Reshaping a nanobody against a Pam3 gp18 domain protein

The target is a protein from Formicincola oecophyllae that contains a cyanophage baseplate Pam3 plug gp18 domain, and the sequence here may be just one domain of it. The binder is a 118-residue nanobody.

Target sequence: MITIYFEPSQYTAPPFQFSCALAEDNMTVSITWNAAAGRWYFRLQDGSFETLLYRPLIASPVDYDFNLVAGLSASSIVFREATQMFEITP

Starting nanobody: QVQLQESGGGLVQAGGSLRLSCAASGTSEYYLLMGWYRQAPGKEREFVATITLRGRTNYADSVKGRFTISRDNAKNTVYLQMNSLKPEDTAVYYCAVQTSSPWARLYWGQGTQVTVSS

Folding the sequences together gives this model.
Amino acid sequence: MITIYFEPSQYTAPPFQFSCALAEDNMTVSITWNAAAGRWYFRLQDGSFETLLYRPLIASPVDYDFNLVAGLSASSIVFREATQMFEITP
Amino acid sequence: QVQLQESGGGLVQAGGSLRLSCAASGTSEYYLLMGWYRQAPGKEREFVATITLRGRTNYADSVKGRFTISRDNAKNTVYLQMNSLKPEDTAVYYCAVQTSSPWARLYWGQGTQVTVSS
Repeated sequence: MITIYFEPSQYTAPPFQFSCALAEDNMTVSITWNAAAGRWYFRLQDGSFETLLYRPLIASPVDYDFNLVAGLSASSIVFREATQMFEITP
Repeated sequence: QVQLQESGGGLVQAGGSLRLSCAASGTSEYYLLMGWYRQAPGKEREFVATITLRGRTNYADSVKGRFTISRDNAKNTVYLQMNSLKPEDTAVYYCAVQTSSPWARLYWGQGTQVTVSS
């Protein structure tokens, strides 16, 4: 399990980004503020920079894993609100 | 570029204690997250503990109640106080940091060996 810290209170550019190795490919995650929806969004891009997923950043509570890439990858990515960390399990 | 220097590893008897230190240096960045991972021979590198700039801590279940992470922001140094050490805590311990860069990544230290004898 790899952790990446993100403070969701930051609203300024550039977008928060990191790469991670998932079972299917080396991916790029971007977290951006969606002004129309008034919330942070999660974007997943594959090794060819094609967008595979674009969805609201949904945080998980301490006792439940909301896998942001469920149905798309055998790996998991969870954003933990209590610690403000992405938990990446390849 | 971030430079990390671990210290404090060594040989200790089961039930003993060690304190690891890691000093971070580099150009003009905040260290948003500092922490420790470990790798035993023939095993994957595993999470041990992290501490944010504001002092929020997170621990692996296997070390909760035995290990305490702390940091000194004036020195950009993270510490791991390891108590009630067990032979299964034997590993190379790696310091890890995440800076304030919008391209987030972990920077790694060289590692310090911890050996717990029975």

Residues are numbered sequentially along each chain, without an antibody numbering scheme. The site on the target takes in the strand from Ile2 to Tyr5, further strand residues Gln17, Phe18, Met85 and Glu87, and the helical Ala82 and Thr83. Its loops contribute Met1, Glu7, Tyr11 and Pro14 to Phe16.

However plausible they look, all the structures and binding effects here are computed, not measured. Each step makes its substitutions in the reference, the best design so far, which at first is the starting nanobody.

The binder's Trp103, in CDR3, lies against the target's Gln17, Phe18, Ser19 and Thr28. What does Trp103 to Tyr do to the interaction?

Result: It is predicted to loosen it greatly. The variant has no reliable placement on the target. In this design, the broad indole may cover surface that a single ring cannot.

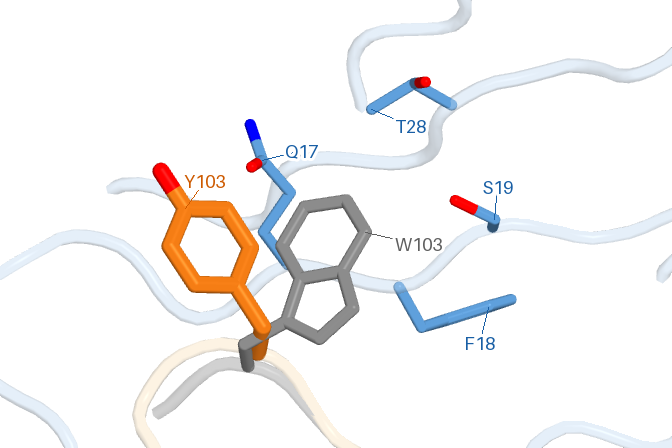
Trp103 to Tyr, with the old side chain in gray, the new one in orange, and the target's Gln17, Phe18, Ser19 and Thr28 in blue. Throughout, dashed lines are the polar contacts of just the one model drawn; a bond that most other predictions lack is treated as absent in the text.

Trp103 to Phe offers that same target patch a ring with no hydroxyl. Is this variant an improvement or a regression over the reference?

Result: A large predicted regression. The complex is again uncertain. Both smaller rings fare badly here, which points to the loss of the indole more than to tyrosine's hydroxyl.

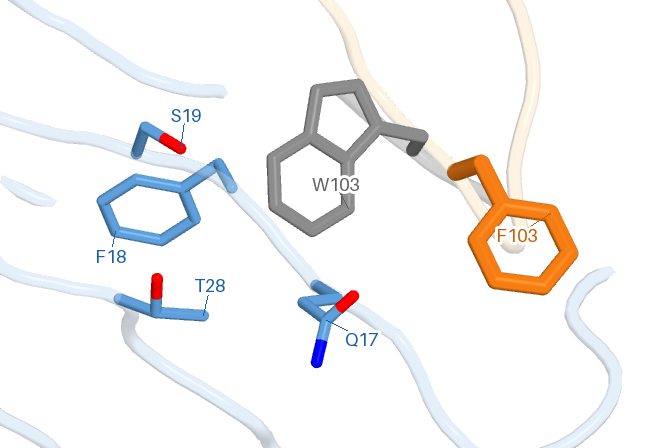
Trp103 to Phe, beside the target's Gln17, Phe18, Ser19 and Thr28.

In CDR1, the binder's Leu33 rests on the target's Tyr5 and Met85. What is the binding outcome of Leu33 to Tyr?

Result: A large reduction in predicted binding. No dependable arrangement emerges. Perhaps a long, rigid ring cannot fit where leucine nestles against these side chains.

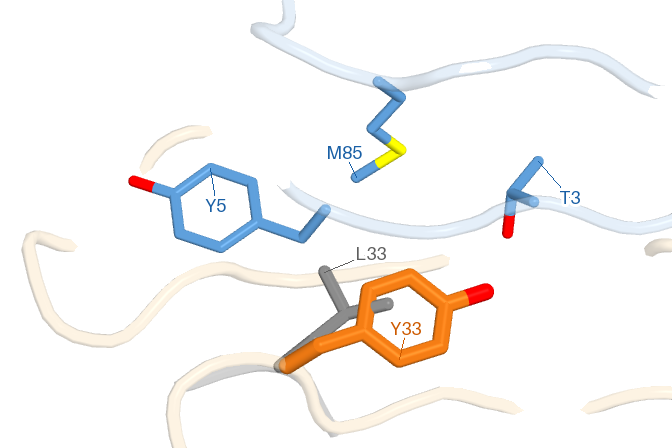
Leu33 to Tyr, overlaid on the reference pose near the target's Thr3, Tyr5 and Met85.

The binder's Arg105, in CDR3, only grazes the target's Ile4. How does Arg105 to Tyr affect the interaction?

Result: It loosens the modelled interaction. The binder's position becomes uncertain, and so faint an original contact does not explain why.

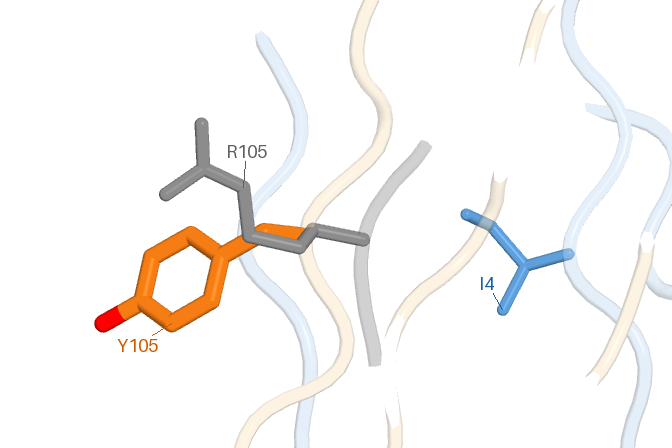
Arg105 to Tyr, beside the target's Ile4.

In CDR2, the binder's Asn58 sits against the target's Thr83. Is Asn58 to Asp an improvement or a regression?

Result: A predicted regression. The variant cannot be placed with confidence. Since the shape hardly changes, the likely cost is a negative charge near the target's nonpolar Met85 and acidic Glu87.

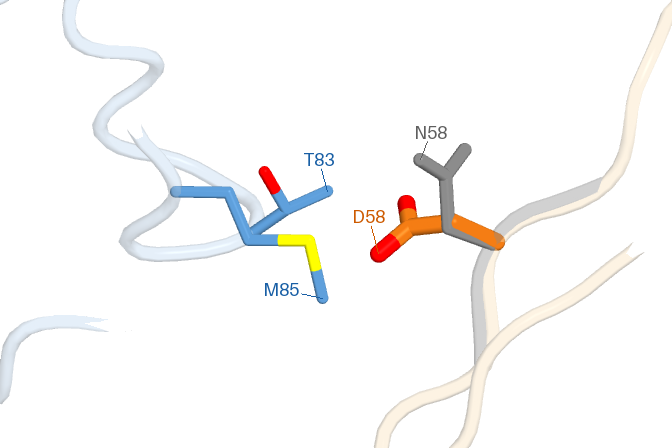
Asn58 to Asp, overlaid on the reference pose near the target's Thr83 and Met85.

The binder's Thr50, in CDR2, brushes the target's Thr3 and Met85. In CDR3, Gln98 lies on the target's Ile4 and Tyr5 and hydrogen-bonds to the Tyr5 backbone. What comes of making Thr50 to Ile and Gln98 to Phe together?

Result: A large reduction in predicted binding. There is no trustworthy complex to inspect. Phenylalanine cannot make glutamine's side-chain hydrogen bond, which may matter, but either substitution could be responsible.

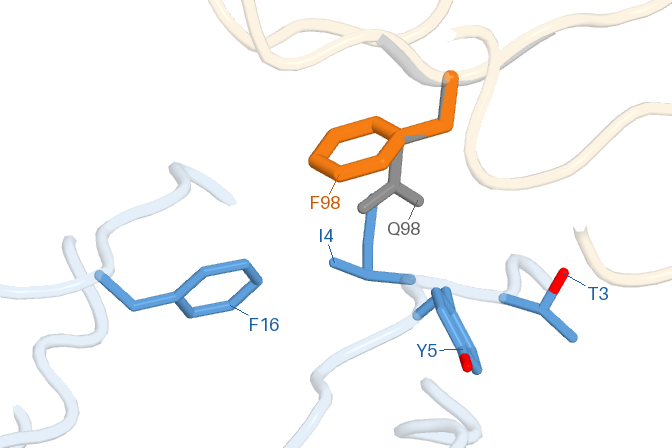
Gln98 to Phe, overlaid on the reference pose near the target's Thr3, Ile4, Tyr5 and Phe16.

The binder's Arg56, in CDR2, hydrogen-bonds to the backbone of the target's Ala82 and leans on Thr83. What does Arg56 to Ile do to the interaction?

Result: It is predicted to tighten it, and this variant becomes the reference. Ile56 keeps the Thr83 contact without the hydrogen bond. Elsewhere, the binder's Leu106 gains the target's Ile4, while the binder's Trp103 leaves the target's Phe18. A compact nonpolar side chain may suit threonine's methyl group and let the binder settle a little differently.

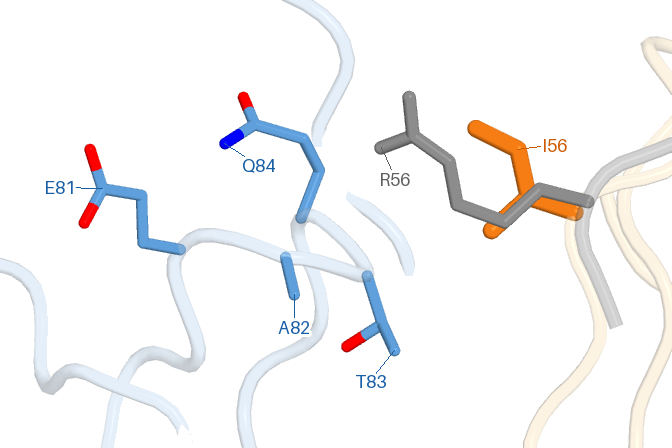
Arg56 to Ile, beside the target's Glu81, Ala82, Thr83 and Gln84.

With Ile56 in place, the binder's Trp103 rests only on the target's Gln17. In this setting, is Trp103 to Tyr an improvement or a regression?

Result: Neither; it is predicted to perform on par, and the reference keeps tryptophan. Tyr103 meets the target's Pro14 and Gln17. With the indole now covering less of the target, a smaller ring may be enough. The same substitution can fare very differently in two closely related designs.

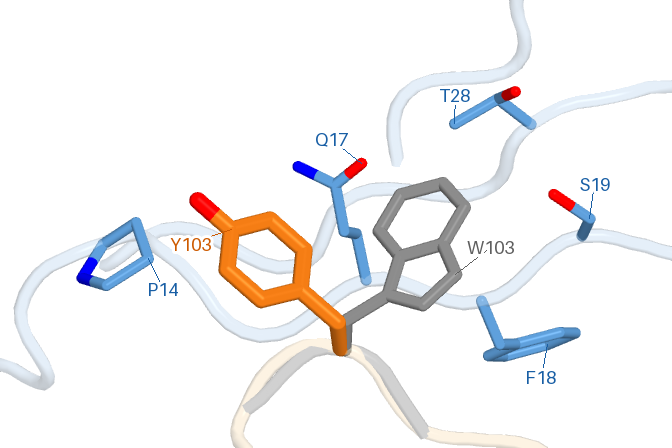
Trp103 to Tyr, beside the target's Pro14, Gln17, Phe18, Ser19 and Thr28.

The binder's Arg54, in CDR2, forms a salt bridge with the target's Glu7. What is the binding outcome of Arg54 to Lys?

Result: No meaningful shift is predicted, so arginine stays. Lys54 makes the same salt bridge, suggesting that either positive side chain serves.

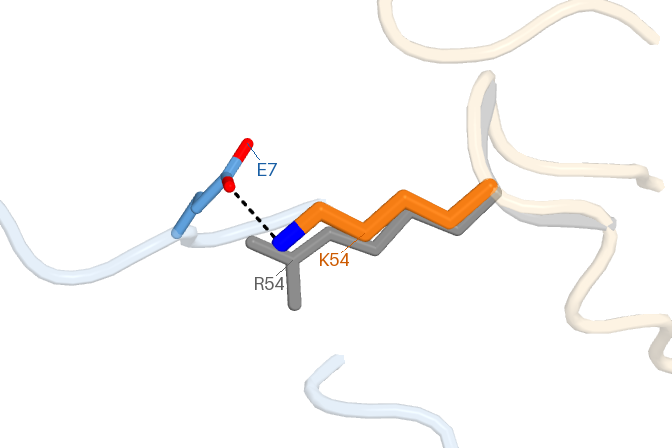
Arg54 to Lys, beside the target's Glu7.

In the binder's CDR3, Arg105 skims the target's Ile4, while Leu106 presses on the target's Ile2 and Ile4. What do Arg105 to Lys and Leu106 to Phe together do to the interaction?

Result: They are predicted to loosen it greatly. No reliable docking remains. Lysine preserves the charge, so crowding by phenylalanine is a reasonable suspicion, but this step cannot separate the two.

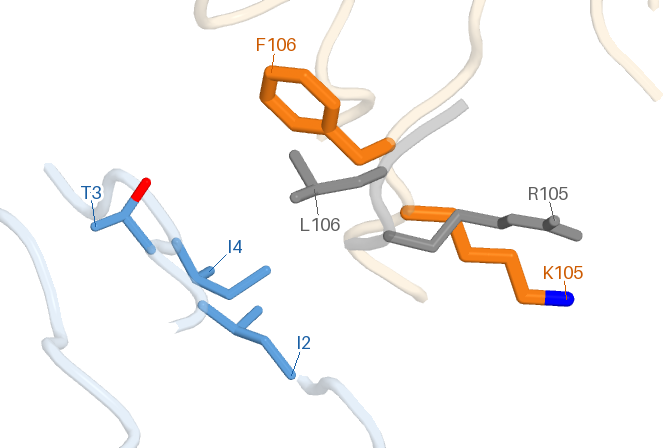
Leu106 to Phe and Arg105 to Lys, beside the target's Ile2, Thr3 and Ile4.

The binder's Ile56 lies against the target's Thr83. Is Ile56 to Asn an improvement or a regression over the reference?

Result: A predicted regression. Asn56 makes no lasting contact with the target. Isoleucine has now outdone both arginine and asparagine, which suggests that nonpolar packing suits this spot better than hydrogen-bonding groups do.

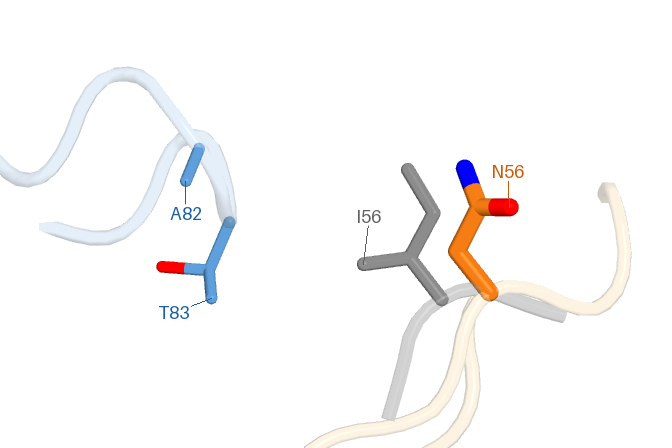
Ile56 to Asn, beside the target's Ala82 and Thr83.

The binder's Arg54 still pairs with the target's Glu7. What happens to binding with Arg54 to Pro?

Result: A predicted reduction. The salt bridge is gone, and Pro54 only just reaches the target's Tyr5. As lysine is tolerated, the lost charge is a likely cause, although proline may also strain the loop.

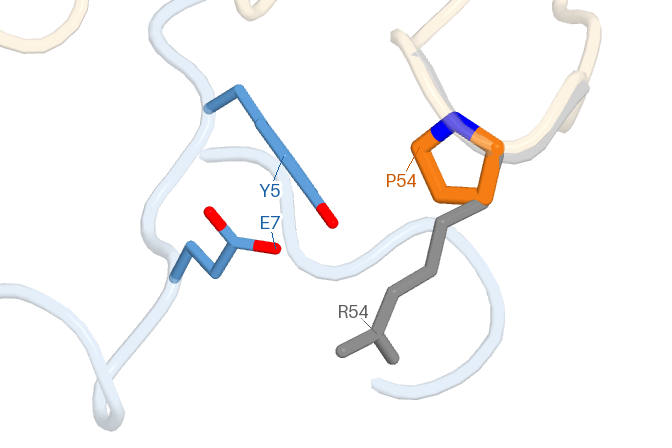
Arg54 to Pro, beside the target's Tyr5 and Glu7.

The binder's Pro102, in CDR3, rests on the target's Pro14 and makes a backbone-to-backbone hydrogen bond with the target's Gln17. What does Pro102 to Ser do to the interaction?

Result: It greatly loosens the modelled interaction. The bound position is no longer clear. Serine could in principle keep the backbone bond, so proline's value probably lies in its ring packing or in holding the loop in shape.

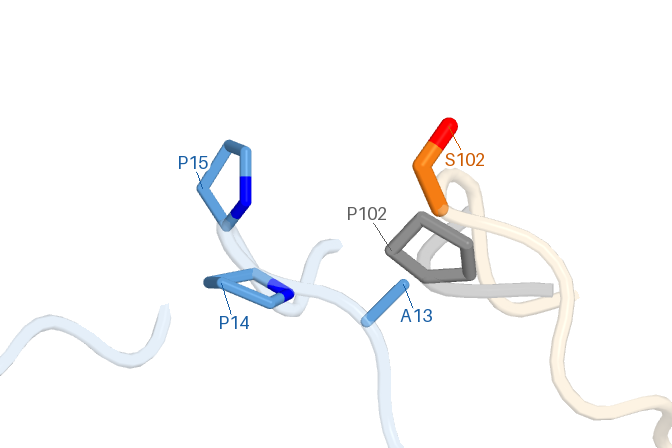
Pro102 to Ser, beside the target's Ala13, Pro14 and Pro15.

In the current reference, the binder's Asn58 contacts the target's Thr83 and Met85. Is Asn58 to Leu an improvement or a regression?

Result: A predicted improvement, and Leu58 joins Ile56 in the reference. Leucine itself only brushes the target's Met1, Thr3, Met85 and Glu87. However, the binder's Leu33 now settles on the target's Thr3, and the binder's Thr50 on the target's Met85. The benefit may therefore come from a closer fit of its neighbours.

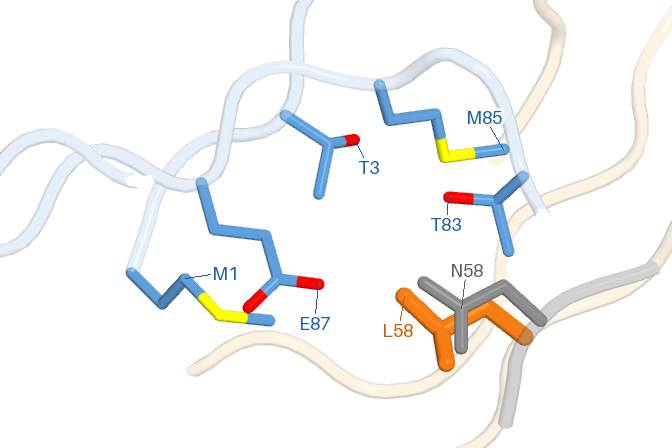
Asn58 to Leu, beside the target's Met1, Thr3, Thr83, Met85 and Glu87.

The binder's Leu32, in CDR1, lies on the target's Tyr5. What is the binding outcome of Leu32 to Gly?

Result: A large predicted reduction. Gly32 scarcely reaches Tyr5, and the binder's Thr50 and Leu106 lose their packing against the target's Met85 and Ile2, respectively. Removing the side chain probably leaves a gap and a more flexible loop, with effects that spread across the interface.

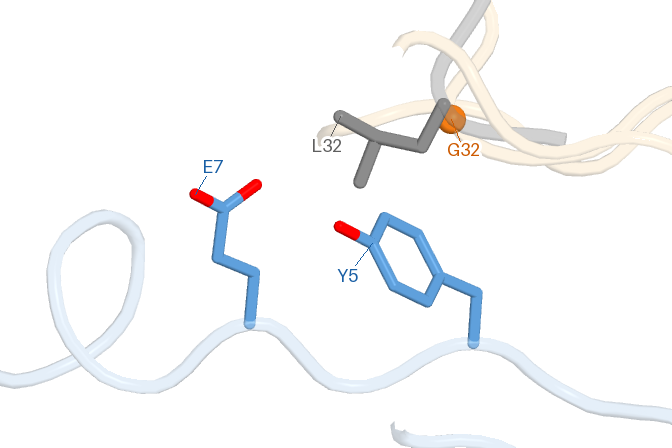
Leu32 to Gly, beside the target's Tyr5 and Glu7.

Neither Glu29 in the binder's CDR1 nor Ser100 in its CDR3 keeps a steady hold on the target. What do Glu29 to Phe and Ser100 to Arg together do to the interaction?

Result: They are predicted to tighten it, and both enter the reference. Arg100 lies along the target's Glu7 and forms a salt bridge with it, while Phe29 finds no consistent partner. The binder's Leu33 also gains the target's Ile4. The salt bridge is a plausible contributor, but neither substitution is tested alone, so the credit belongs to the pair.

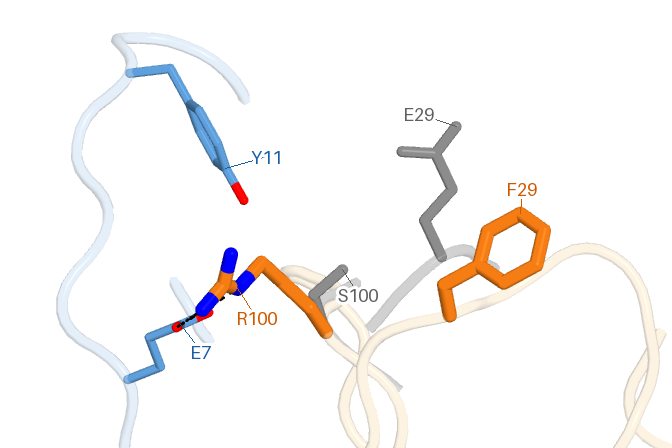
Ser100 to Arg and Glu29 to Phe, shown with the target's Glu7 and Tyr11.

The binder's Leu58 is in light contact with the target's Met1, Thr3, Met85 and Glu87. Is Leu58 to Phe an improvement or a regression?

Result: A predicted regression. Phe58 does pack against the target's Met1, Met85 and Glu87, but the binder's Leu33 and Thr50 lose their packing with the target's Ile4 and Met85, respectively. The larger ring may make its own contacts at the expense of the surrounding fit.

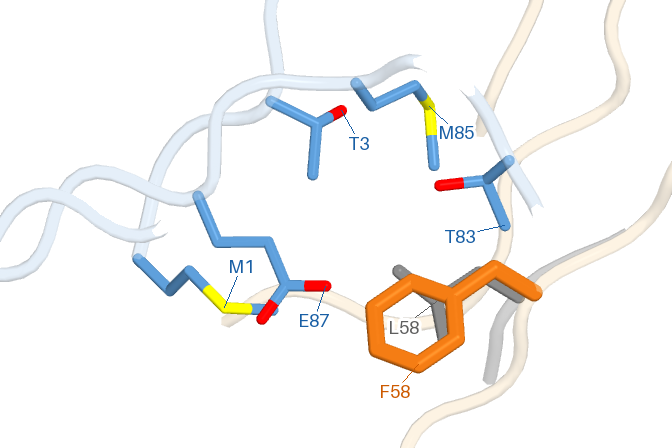
Leu58 to Phe, beside the target's Met1, Thr3, Thr83, Met85 and Glu87.

The best design overall carries Glu29 to Phe, Arg56 to Ile, Asn58 to Leu and Ser100 to Arg. It is predicted to bind far better than the starting nanobody, and its interface is modelled with confidence.

Final nanobody: QVQLQESGGGLVQAGGSLRLSCAASGTSFYYLLMGWYRQAPGKEREFVATITLRGITLYADSVKGRFTISRDNAKNTVYLQMNSLKPEDTAVYYCAVQTRSPWARLYWGQGTQVTVSS

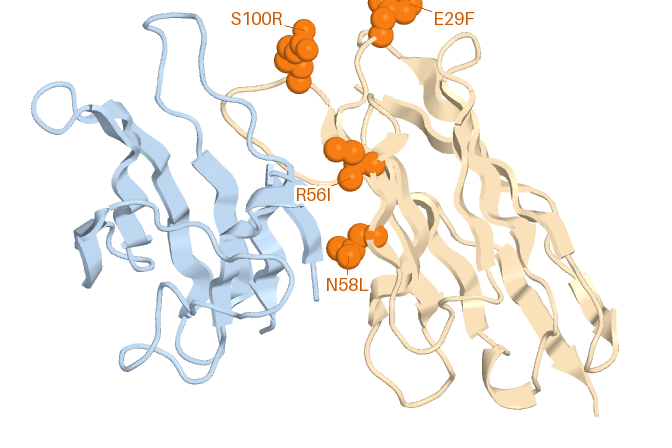
The final complex, with the target in pale blue, the binder in pale orange and the side chains that differ from the start as orange spheres.

What, then, does this target want? The predictions favor close, largely nonpolar packing along its first strand. The binder's Leu32, Leu33 and Thr52 gather around the target's Tyr5, and the binder's Leu106 covers the target's Ile2 and Ile4. Framework residues Tyr37, Phe47 and Trp108, never varied here, meet the target's Met1 to Thr3. Hydrogen bonds to the target's backbone accompany this packing: from the binder's Tyr37 to Thr3, from its Gln98 to Tyr5, and from its Pro102 and Ala104 to Gln17.

Around that core, the predictions favor medium-sized aliphatic side chains at binder positions 56 and 58, near the target's Thr83 and Met85, and proline at 102, against the target's Pro14. They also favor a positive charge facing the target's Glu7, supplied by arginine or lysine at 54 in earlier designs and by Arg100 in the final one. Tryptophan is the safer choice at binder position 103, since tyrosine matches it in only one of the two settings tried.

On the binder, the predictions argue against glycine at 32, tyrosine at 33 or 105, proline at 54, asparagine at 56, aspartate or phenylalanine at 58, serine at 102 and phenylalanine at 103. They also disfavor the pairs Ile50 with Phe98 and Lys105 with Phe106. Where leucine already fits this surface, they favor keeping it over adding the bulk of an aromatic ring.